# Side-chain swaps in a minibinder against a thioesterase domain-containing protein

The target is a thioesterase domain-containing protein from Bacteroidales.

Target sequence: MTKIADFLNKNDRFAADAGCRIVEMEEGRAVAEMTVTPHHLNGGGVCQGGALFTLADLALAAVMNSRGQLTFGIENNIMFMASARVGDRLRAEAREVADHPKIPTVEARITNQNGQLLCVVTGVAYRKKEALVME

Starting minibinder: SNYERYYAFDIAILGFDRSMLEQTYAATLIAIAEEEGDEDSDEEDLEALRRLAEKIRQLLAAQ

Folding the sequences together gives this model.
């Protein structure tokens, strides 16, 4: 596990409280995981769309910040293709689609334990000049 | 270098569909506003973002 993954797993408290964690990290690619519990459910009894986004965003943050400069997502589009249910083991795989010094393009895909595609996020980030400070 | 990264991105967006071009255009305008408000802004980055915005606008108009 890399420094950026350890930093995000510790310091993204919202994602951690939701049960998300980064489990794989490579150049331009990251994987985060979450198991769906009753605390994730919306009023319709399926995993809340916001929880799916939180999981994807953690993996995206790992990818976009892996180059060392402080980088924030500024435009995201999310497509919800199928529901997640209690007990599902979710995997969000994020990758850099196109590099740019200021506005890199990223994508994340969420699948369940059966490989079924649940969600796709396409995003553009904003890269600042300052370094990401990690302890 | 950043010149090579700007150039590679200009090529990459030729493969974007309309939805992705619109998303990138919106983000480019946001980034321009952020750079314009930053006293430590790199003039090269701001100029590159402005050129990118115009390129995307032209690509969208051609569709």
């Amino acid at each position: 596990m890399t420094k950026i993954a350890d930093f995000l797993n510790k310091n993204d408290r919202f994602a951690a409280d939701a049960g998300c964690r980064i489990v794989e990290m490579e150049e331009g690619r990251a994987v985060a995981e979450m198991t769906v519990t009753p605390h994730h459910l919306n009023g319709g009894g399926v995993c809340q769309g916001g929880a799916l986004f939180t999981l994807a965003d953690l993996a995206l943050a790992a990818v976009m910040n892996s180059r060392g400069q402080l980088t924030f997502g500024i435009e995201n589009n999310i497509m919800f293709m199928a529901s997640a249910r209690v007990g599902d083991r979710l995997r969000a795989e994020a990758r850099e689609v196109a590099d740019h010094p200021k506005i890199p393009t990223v994508e994340a895909r969420i699948t369940n334990q059966n490989g079924q595609l649940l969600c796709v996020v396409t995003g553009v980030a904003y890269r600042k000049k300052e370094a990401l400070v990690m302890e | 270098s950043n010149y090579e990264r700007y150039y590679a991105f200009d090529i990459a967006i030729l493969g974007f569909d309309r939805s992705m071009l619109e998303q990138t255009y919106a983000a480019t305008l946001i980034a321009i506003a952020e750079e314009e408000g930053d006293e430590d802004s790199d003039e090269e980055d701001l100029e590159a973002l402005r050129r990118l915005a115009e390129k995307i606008r032209q690509l969208l108009a051609a569709q």

Every structure and every effect on binding described here is a computed prediction, not a measurement.

## Trial 1: Arg5Gln, Phe9Tyr, Phe16Trp and Asp42Ser

In the binder's first helix, Arg5 forms a salt bridge with target Asp99, and Phe9 rests on target Ala98 and His100. In its loops, Phe16 touches target Thr105 and Asp42 grazes target Lys129. Predicted binding after the four swaps is far worse than that of the starting sequence, which remains the working design.

Gln5 hydrogen-bonds to target Asp99, Tyr9 hydrogen-bonds to Thr105, and Trp16 reaches Ala98. The lost charge pair or the larger aromatic groups may be responsible, but their effects cannot be separated.

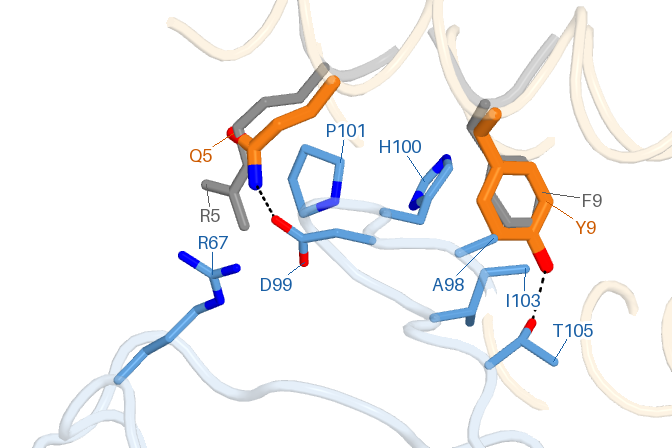
Phe9Tyr and Arg5Gln near target Asp99, His100 and Thr105, with old side chains gray, new ones orange and target residues blue. Dashes in these pictures mark polar contacts in a single prediction; the description keeps to bonds found in a majority of the models.

## Trial 2: Leu49Phe

Leu49, in the binder's third helix, lies against target Lys102 and Ile103. The computed verdict on this swap is strongly detrimental.

Phe49 contacts target His100 in place of Ile103, and binder Gln23, Ala27 and Asp45 lose contacts too. The rigid ring probably fits poorly and shifts the binder.

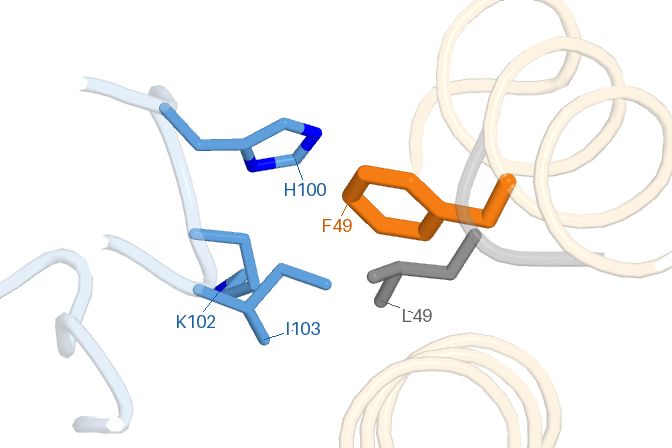
Leu49Phe beside target His100, Lys102 and Ile103.

## Trial 3: Asp45Tyr

Binder Asp45, also in the third helix, leans on target Lys102. When Asp45Tyr is introduced into the working design, predicted binding declines sharply.

The variant cannot be placed reliably on the target, so its contacts are unknown. A small acid may suit the neighboring lysine better than a bulky ring does.

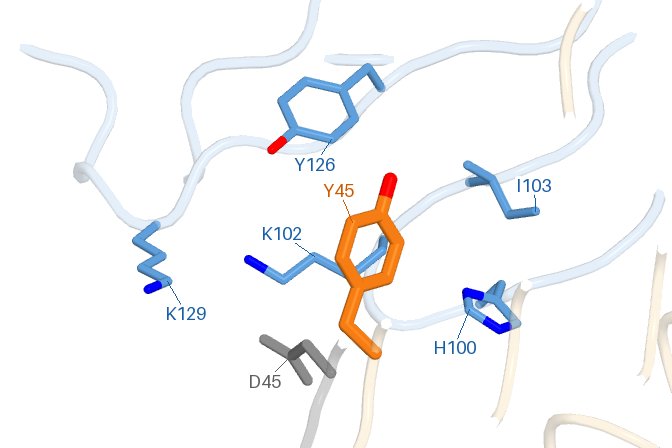
Asp45Tyr with target Lys102, Tyr126 and Lys129.

## Trial 4: Phe9Ser

This swap removes the binder ring that covers target Ala98 and His100. It greatly decreases the modelled affinity.

No dependable binding arrangement emerges. Serine is small and polar, so the result suggests that the nonpolar surface of Phe9 helps anchor the first helix.

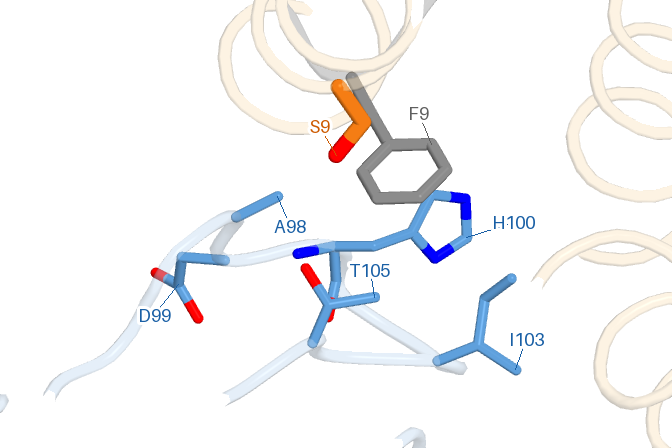
Phe9Ser with target Ala98, His100 and Ile103.

## Trial 5: Phe9Ala, Ala27Met, Glu35Tyr and Asp45Leu

Binder Phe9 and Asp45 change alongside two second-helix residues. Ala27 sits against target Ile74 and Val124, while Glu35 pairs with target Lys102 and hydrogen-bonds to Tyr126. Predicted engagement of the target wanes steeply.

The binder's placement is again uncertain. Losing the Phe9 ring could be enough, as the serine variant suggests, but any of the four swaps may contribute.

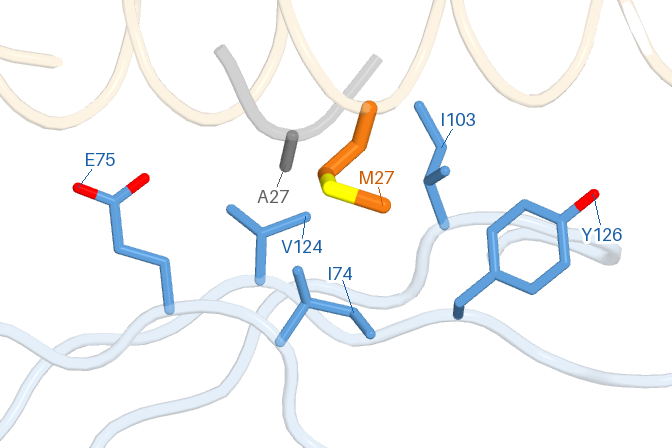
Ala27Met with target Ile74, Ile103 and Val124.

## Trial 6: Arg5Gln and Glu35Ala

Both binder residues form salt bridges, Arg5 with target Asp99 and Glu35 with target Lys102. For this variant, the expected affinity falls a long way.

Gln5 retains a hydrogen bond to target Asp99, Ala35 only skims target Tyr126, and binder Gln23 loses its bond to the backbone of target Glu75. Giving up two charge pairs plausibly outweighs any relief from removing a positive charge near target Arg67 and Arg127.

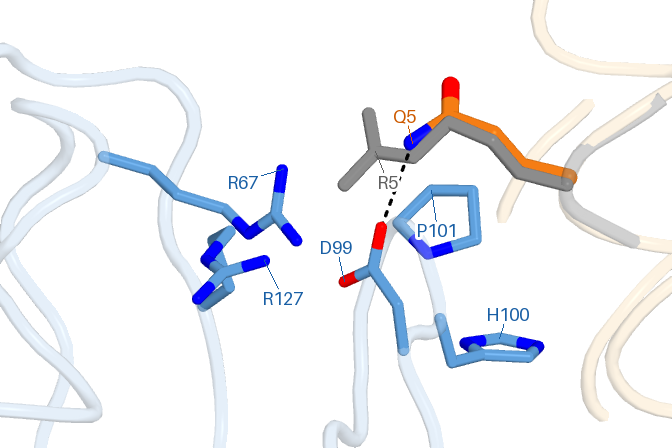
Arg5Gln among target Arg67, Asp99, Pro101 and Arg127.

## Trial 7: Glu4Asp, Phe9Asn, Gln23Arg and Glu44Asp

Gln23, in the binder's second helix, hydrogen-bonds to the backbones and side chains of target Glu75 and Thr122. Binder Phe9 covers target Ala98 and His100, while Glu4 and Glu44 make no lasting contact. Modelled binding is far worse than that of the working design.

Arg23 gains a salt bridge to target Glu75 but loses the bond to its backbone, and Asn9 bonds to the target backbone at Asp99 and His100. New polar contacts may not repay the loss of a ring, since polar groups must shed water to form them.

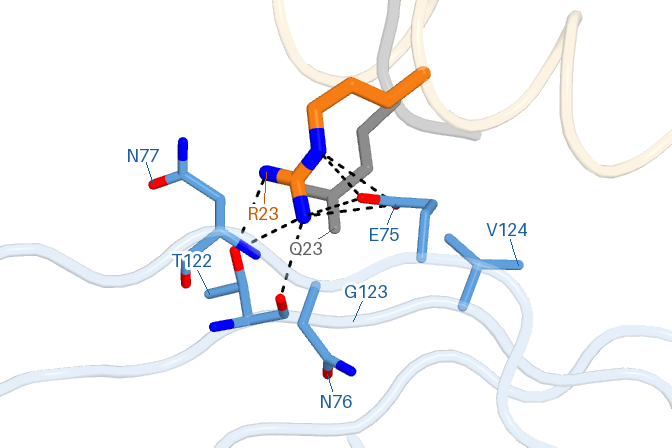
Gln23Arg beside target Glu75, Asn77 and Thr122.

## Trial 8: Asp40Arg

Asp40, in a binder loop, hydrogen-bonds through its backbone to target Lys129. The swap is predicted to be inconsequential, and it is not kept.

Arg40 forms a salt bridge with target Glu130 instead, apparently trading one polar contact for another of similar worth.

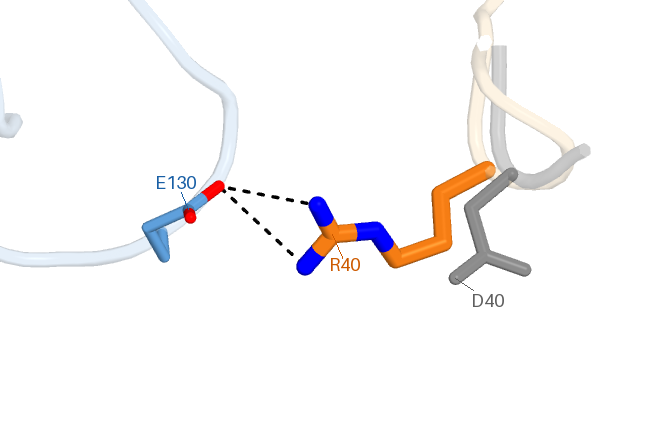
Asp40Arg with target Glu130.

## Trial 9: Met20Phe and Glu34Leu

In the binder's second helix, Met20 touches target Thr105 and Glu34 lies against target Tyr126. When both swaps are introduced, predicted binding improves, and this variant becomes the working design.

Phe20 spans target Thr105 and Thr122, and Leu34 stays on Tyr126. Binder Phe9 also reaches target Ile103 and Thr105, and Phe16 reaches target Val97. Broader nonpolar packing over the target's strands is the likely benefit, though neither swap can be credited alone.

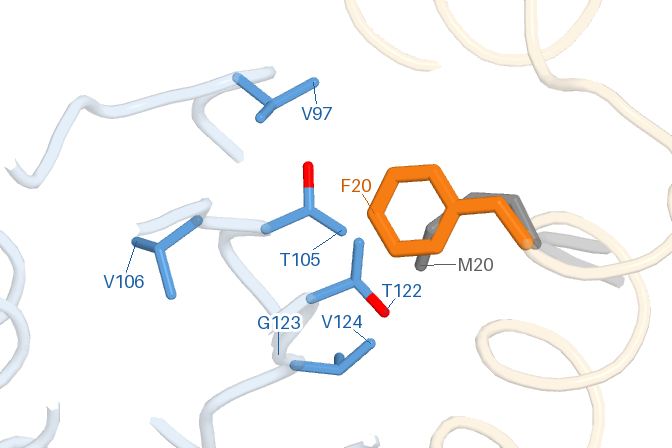
Met20Phe against target Val97, Thr105 and Thr122.

## Trial 10: Glu35Ser

Binder Glu35 still pairs with target Lys102 and hydrogen-bonds to Tyr126. Shortening it leaves the computed affinity about the same, and the working design keeps glutamate.

Ser35 hardly reaches target Tyr126, but binder Asp38 gains a salt bridge with target Lys128, which may compensate. The Glu35 charge pair thus looks dispensable, at least in this background.

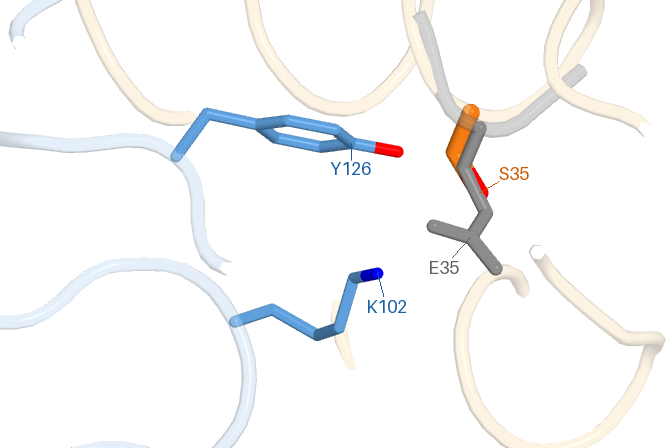
Glu35Ser near target Lys102 and Tyr126.

## Trial 11: Phe9Tyr and Phe16Leu

Binder Phe9 now contacts target Ala98, His100, Ile103 and Thr105, while Phe16 lies on target Val97 and Thr105. Modelled engagement by this variant weakens greatly.

Tyr9 hydrogen-bonds to target Thr105 but gives up packing there and on Ile103, and Leu16 only brushes Val97. Both swaps thin the nonpolar contact, which probably explains the drop.

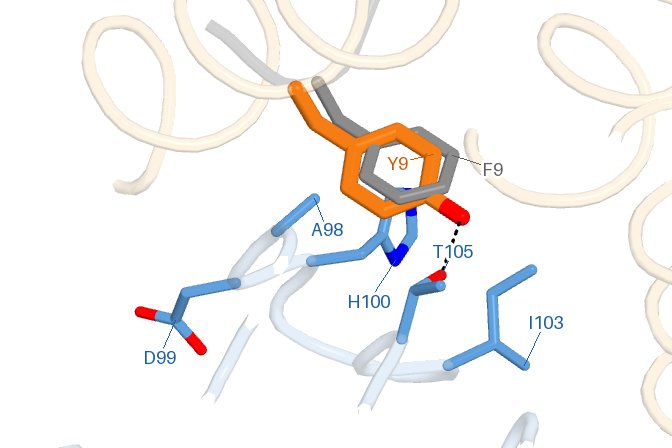
Phe9Tyr among target Ala98, His100, Ile103 and Thr105.

## Trial 12: Phe16Met

Here binder Phe16, the loop ring on target Val97 and Thr105, changes alone. For this variant, the predicted affinity declines.

Met16 makes only glancing contact with target Thr105. Hydrophobicity alone seems insufficient, as the flexible chain does not reproduce the ring's packing.

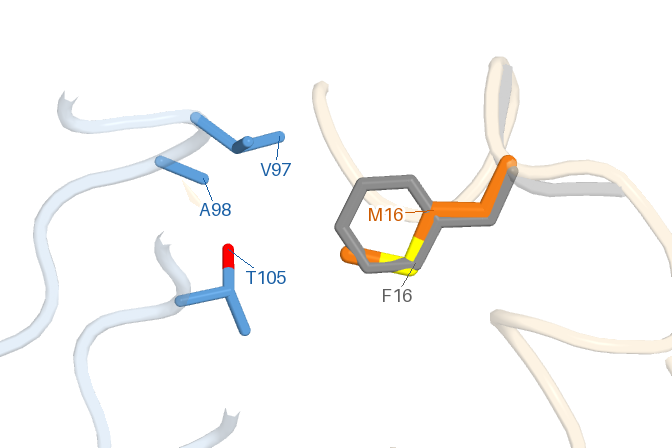
Phe16Met near target Val97, Ala98 and Thr105.

## Trial 13: Tyr6Phe, Phe9Ser, Gln23Val and Thr24Met

Binder Tyr6 rests on target His100 and Pro101, and Thr24 grazes target Ile103, Thr105 and Val124. They change together with the Phe9 ring and the hydrogen-bonding Gln23. Computed binding is far poorer than that of the working design.

There is no trustworthy complex to inspect. Phe9Ser is very damaging alone in trial 4, so this result says little about its companions.

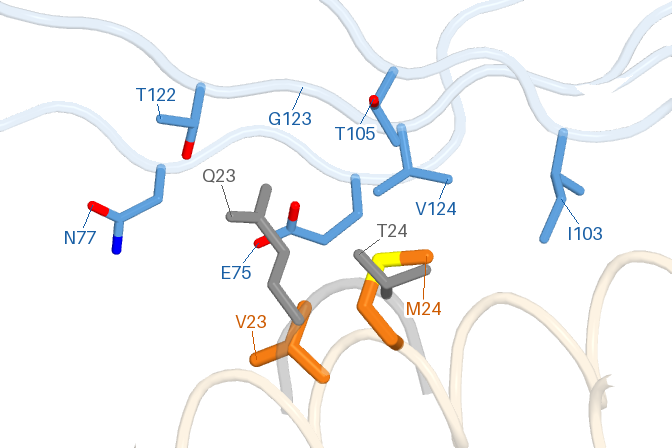
Gln23Val and Thr24Met with target Glu75, Ile103, Thr122 and Val124.

## Trial 14: Gln23Val

Binder Gln23 hydrogen-bonds to the target backbone at Glu75 and Thr122, and to the Thr122 side chain. The predicted verdict on this single swap is detrimental.

Val23 merely touches target Glu75, and binder Phe20 loses contact with target Thr122. Valine's side chain cannot hydrogen-bond, so the strands' polar groups likely go without a partner from the binder.

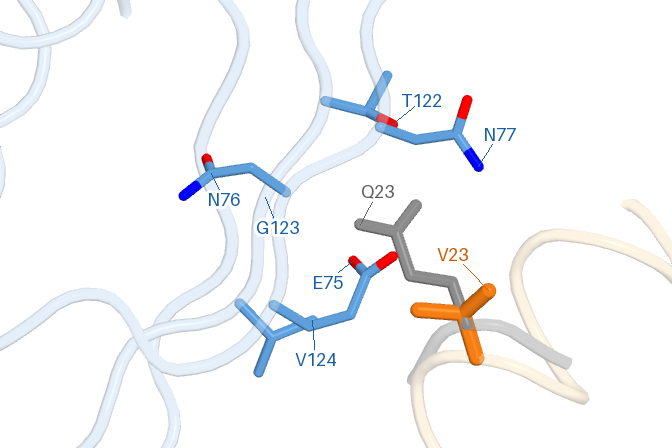
Gln23Val beside target Glu75, Thr122 and Val124.

## Trial 15: Ala26Arg

Ala26, in the binder's second helix, has no persistent contact with the target. When arginine is introduced, expected binding improves, and the swap joins the working design.

Arg26 forms a salt bridge with target Glu75, while binder Gln23 gains contacts with target Asn77 and Val124. The advantage is probably that an arginine here reaches the acid while leaving the glutamine in place, unlike Gln23Arg.

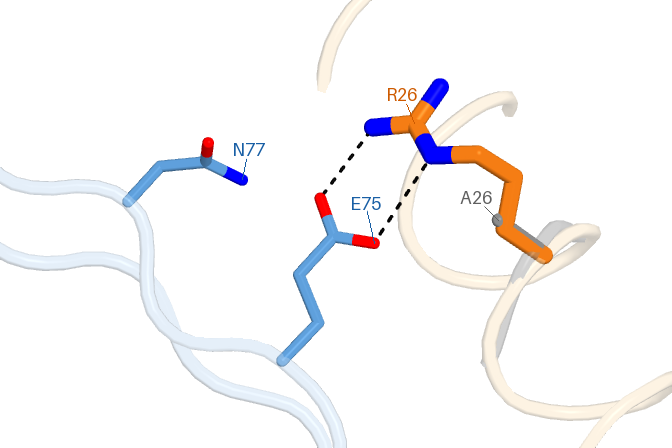
Ala26Arg with target Glu75 and Asn77.

## Trial 16: Ile30Val and Ala31Ser

Further along that binder helix, Ile30 meets target Ile74 and Ala31 meets target Tyr126. The two swaps do not appreciably alter the modelled affinity, and they are not carried forward.

Val30 and Ser31 keep the same partners, suggesting that this patch tolerates small changes in size and polarity.

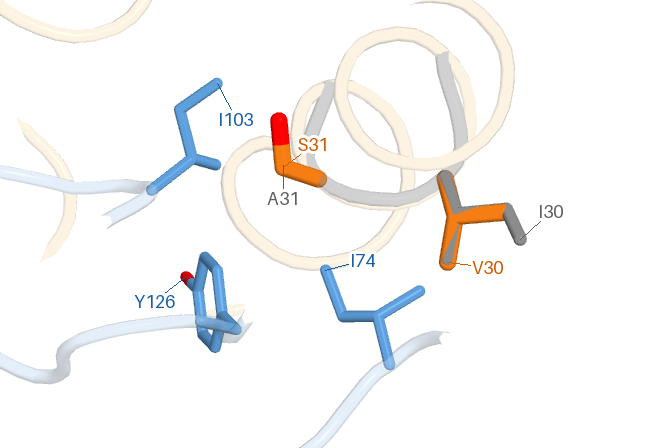
Ala31Ser and Ile30Val near target Ile74, Ile103 and Tyr126.

## Trial 17: Tyr3Gln, Tyr6Arg, Ala27Gly and Asp42Thr

Binder Tyr3 has no regular partner, Tyr6 lies on target His100 and Pro101, Ala27 touches target Ile74 and Val124, and Asp42 now pairs with target Lys129. Predicted engagement strengthens, and all four swaps enter the working design.

Gln3 stays free, Arg6 keeps only target Pro101, Gly27 makes slight contact, and Thr42 rests against target Lys129. Binder Phe16 also loses target Thr105. These contacts do not explain the gain, and no swap is isolated.

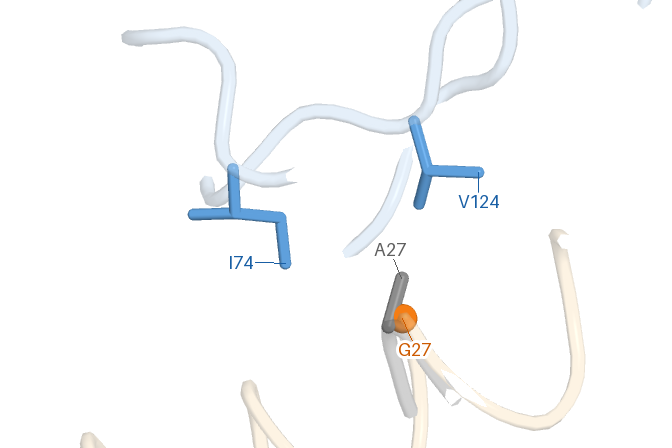
Ala27Gly opposite target Ile74 and Val124.

## Trial 18: Gln23Glu and Leu52Gln

Binder Gln23 bonds to target Glu75 and Thr122, while Leu52, in the third helix, covers target Ile103. For this variant, the computed affinity drops heavily.

Glu23 loses the backbone hydrogen bonds and puts a negative charge beside target Glu75, and Gln52 scarcely meets Ile103. Repulsion, the loss of a hydrogen-bond donor and weaker nonpolar packing may all contribute.

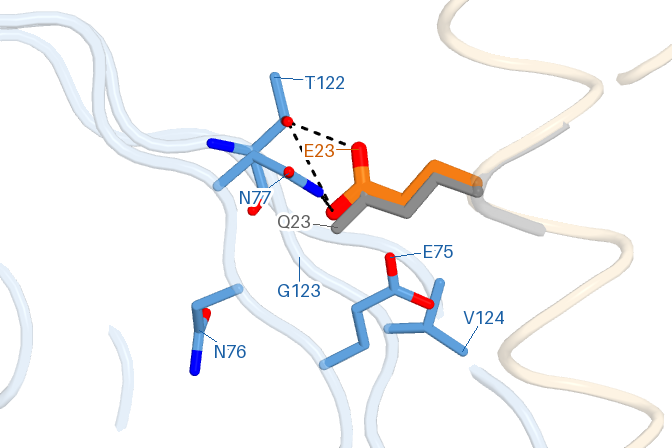
Gln23Glu beside target Glu75, Asn77 and Thr122.

## Trial 19: Gln23Tyr and Glu35Tyr

Rings replace binder Gln23, the partner of target Glu75 and Thr122, and Glu35, the partner of target Lys102 and Tyr126. Predicted binding is far worse than that of the working design.

The variant finds no convincing position on the target. Since position 35 tolerates serine, suspicion falls on Gln23Tyr, although tyrosine could be too bulky at either site.

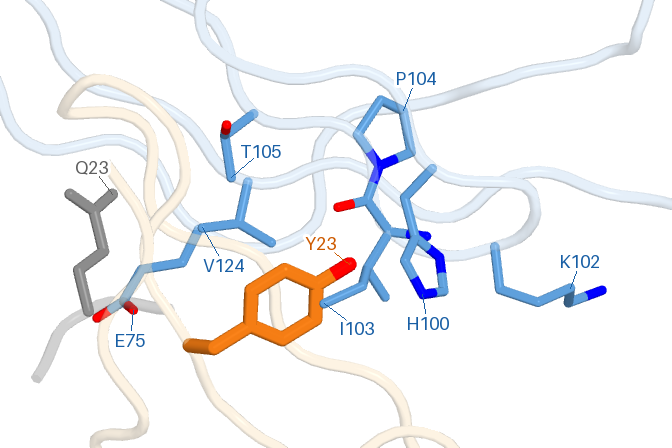
Gln23Tyr, overlaid on the earlier design's pose, with target Glu75, Ile103, Thr105 and Val124.

## The final design

The best design carries Met20Phe and Glu34Leu from trial 9, Ala26Arg from trial 15, and Tyr3Gln, Tyr6Arg, Ala27Gly and Asp42Thr from trial 17. Its predicted binding is far better than that of the starting minibinder, and its interface is modelled with confidence.

Final sequence: SNQERRYAFDIAILGFDRSFLEQTYRGTLIAIALEEGDEDSTEEDLEALRRLAEKIRQLLAAQ

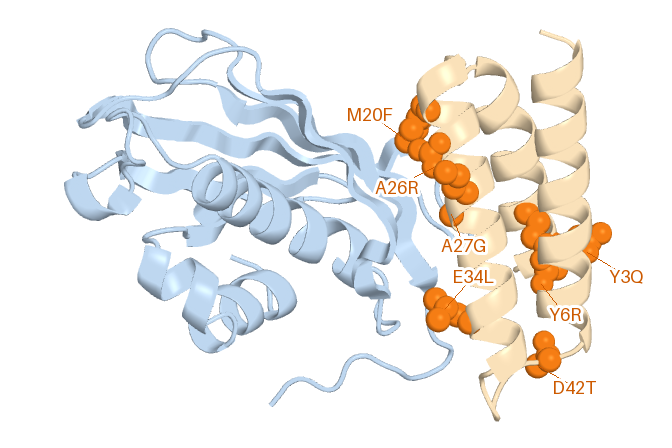
The final complex, with the target pale blue, the binder pale orange and side chains that differ from the start as orange spheres.

## What this target wants from a binder

The predictions favor nonpolar cover over target Val97, Ala98, His100, Ile103 and Thr105, supplied by phenylalanines at binder positions 9, 16 and 20 and leucines at 49 and 52. Single swaps support Phe9, Phe16 and Leu49 most directly. Binder Ile30, Ala31 and Leu34 extend the cover to target Ile74 and Tyr126, with some latitude at 30 and 31.

Among the binder's polar residues, the predictions favor glutamine at 23 to bond with the target backbone at Glu75 and Thr122, arginine at 26 to pair with Glu75, and aspartate over tyrosine at 45, beside target Lys102. Binder Arg5 seems worth keeping opposite target Asp99, although it is never changed alone. Binder positions 35 and 40 are more forgiving, accepting serine and arginine respectively.

The predictions disfavor removing the binder's rings at 9 or 16, placing bulky rings at 45 or 49, and replacing the amide at 23. Even tyrosine at 9 appears only in variants that fare badly. An added hydrogen bond or salt bridge looks most useful when it leaves the existing packing and backbone bonds intact.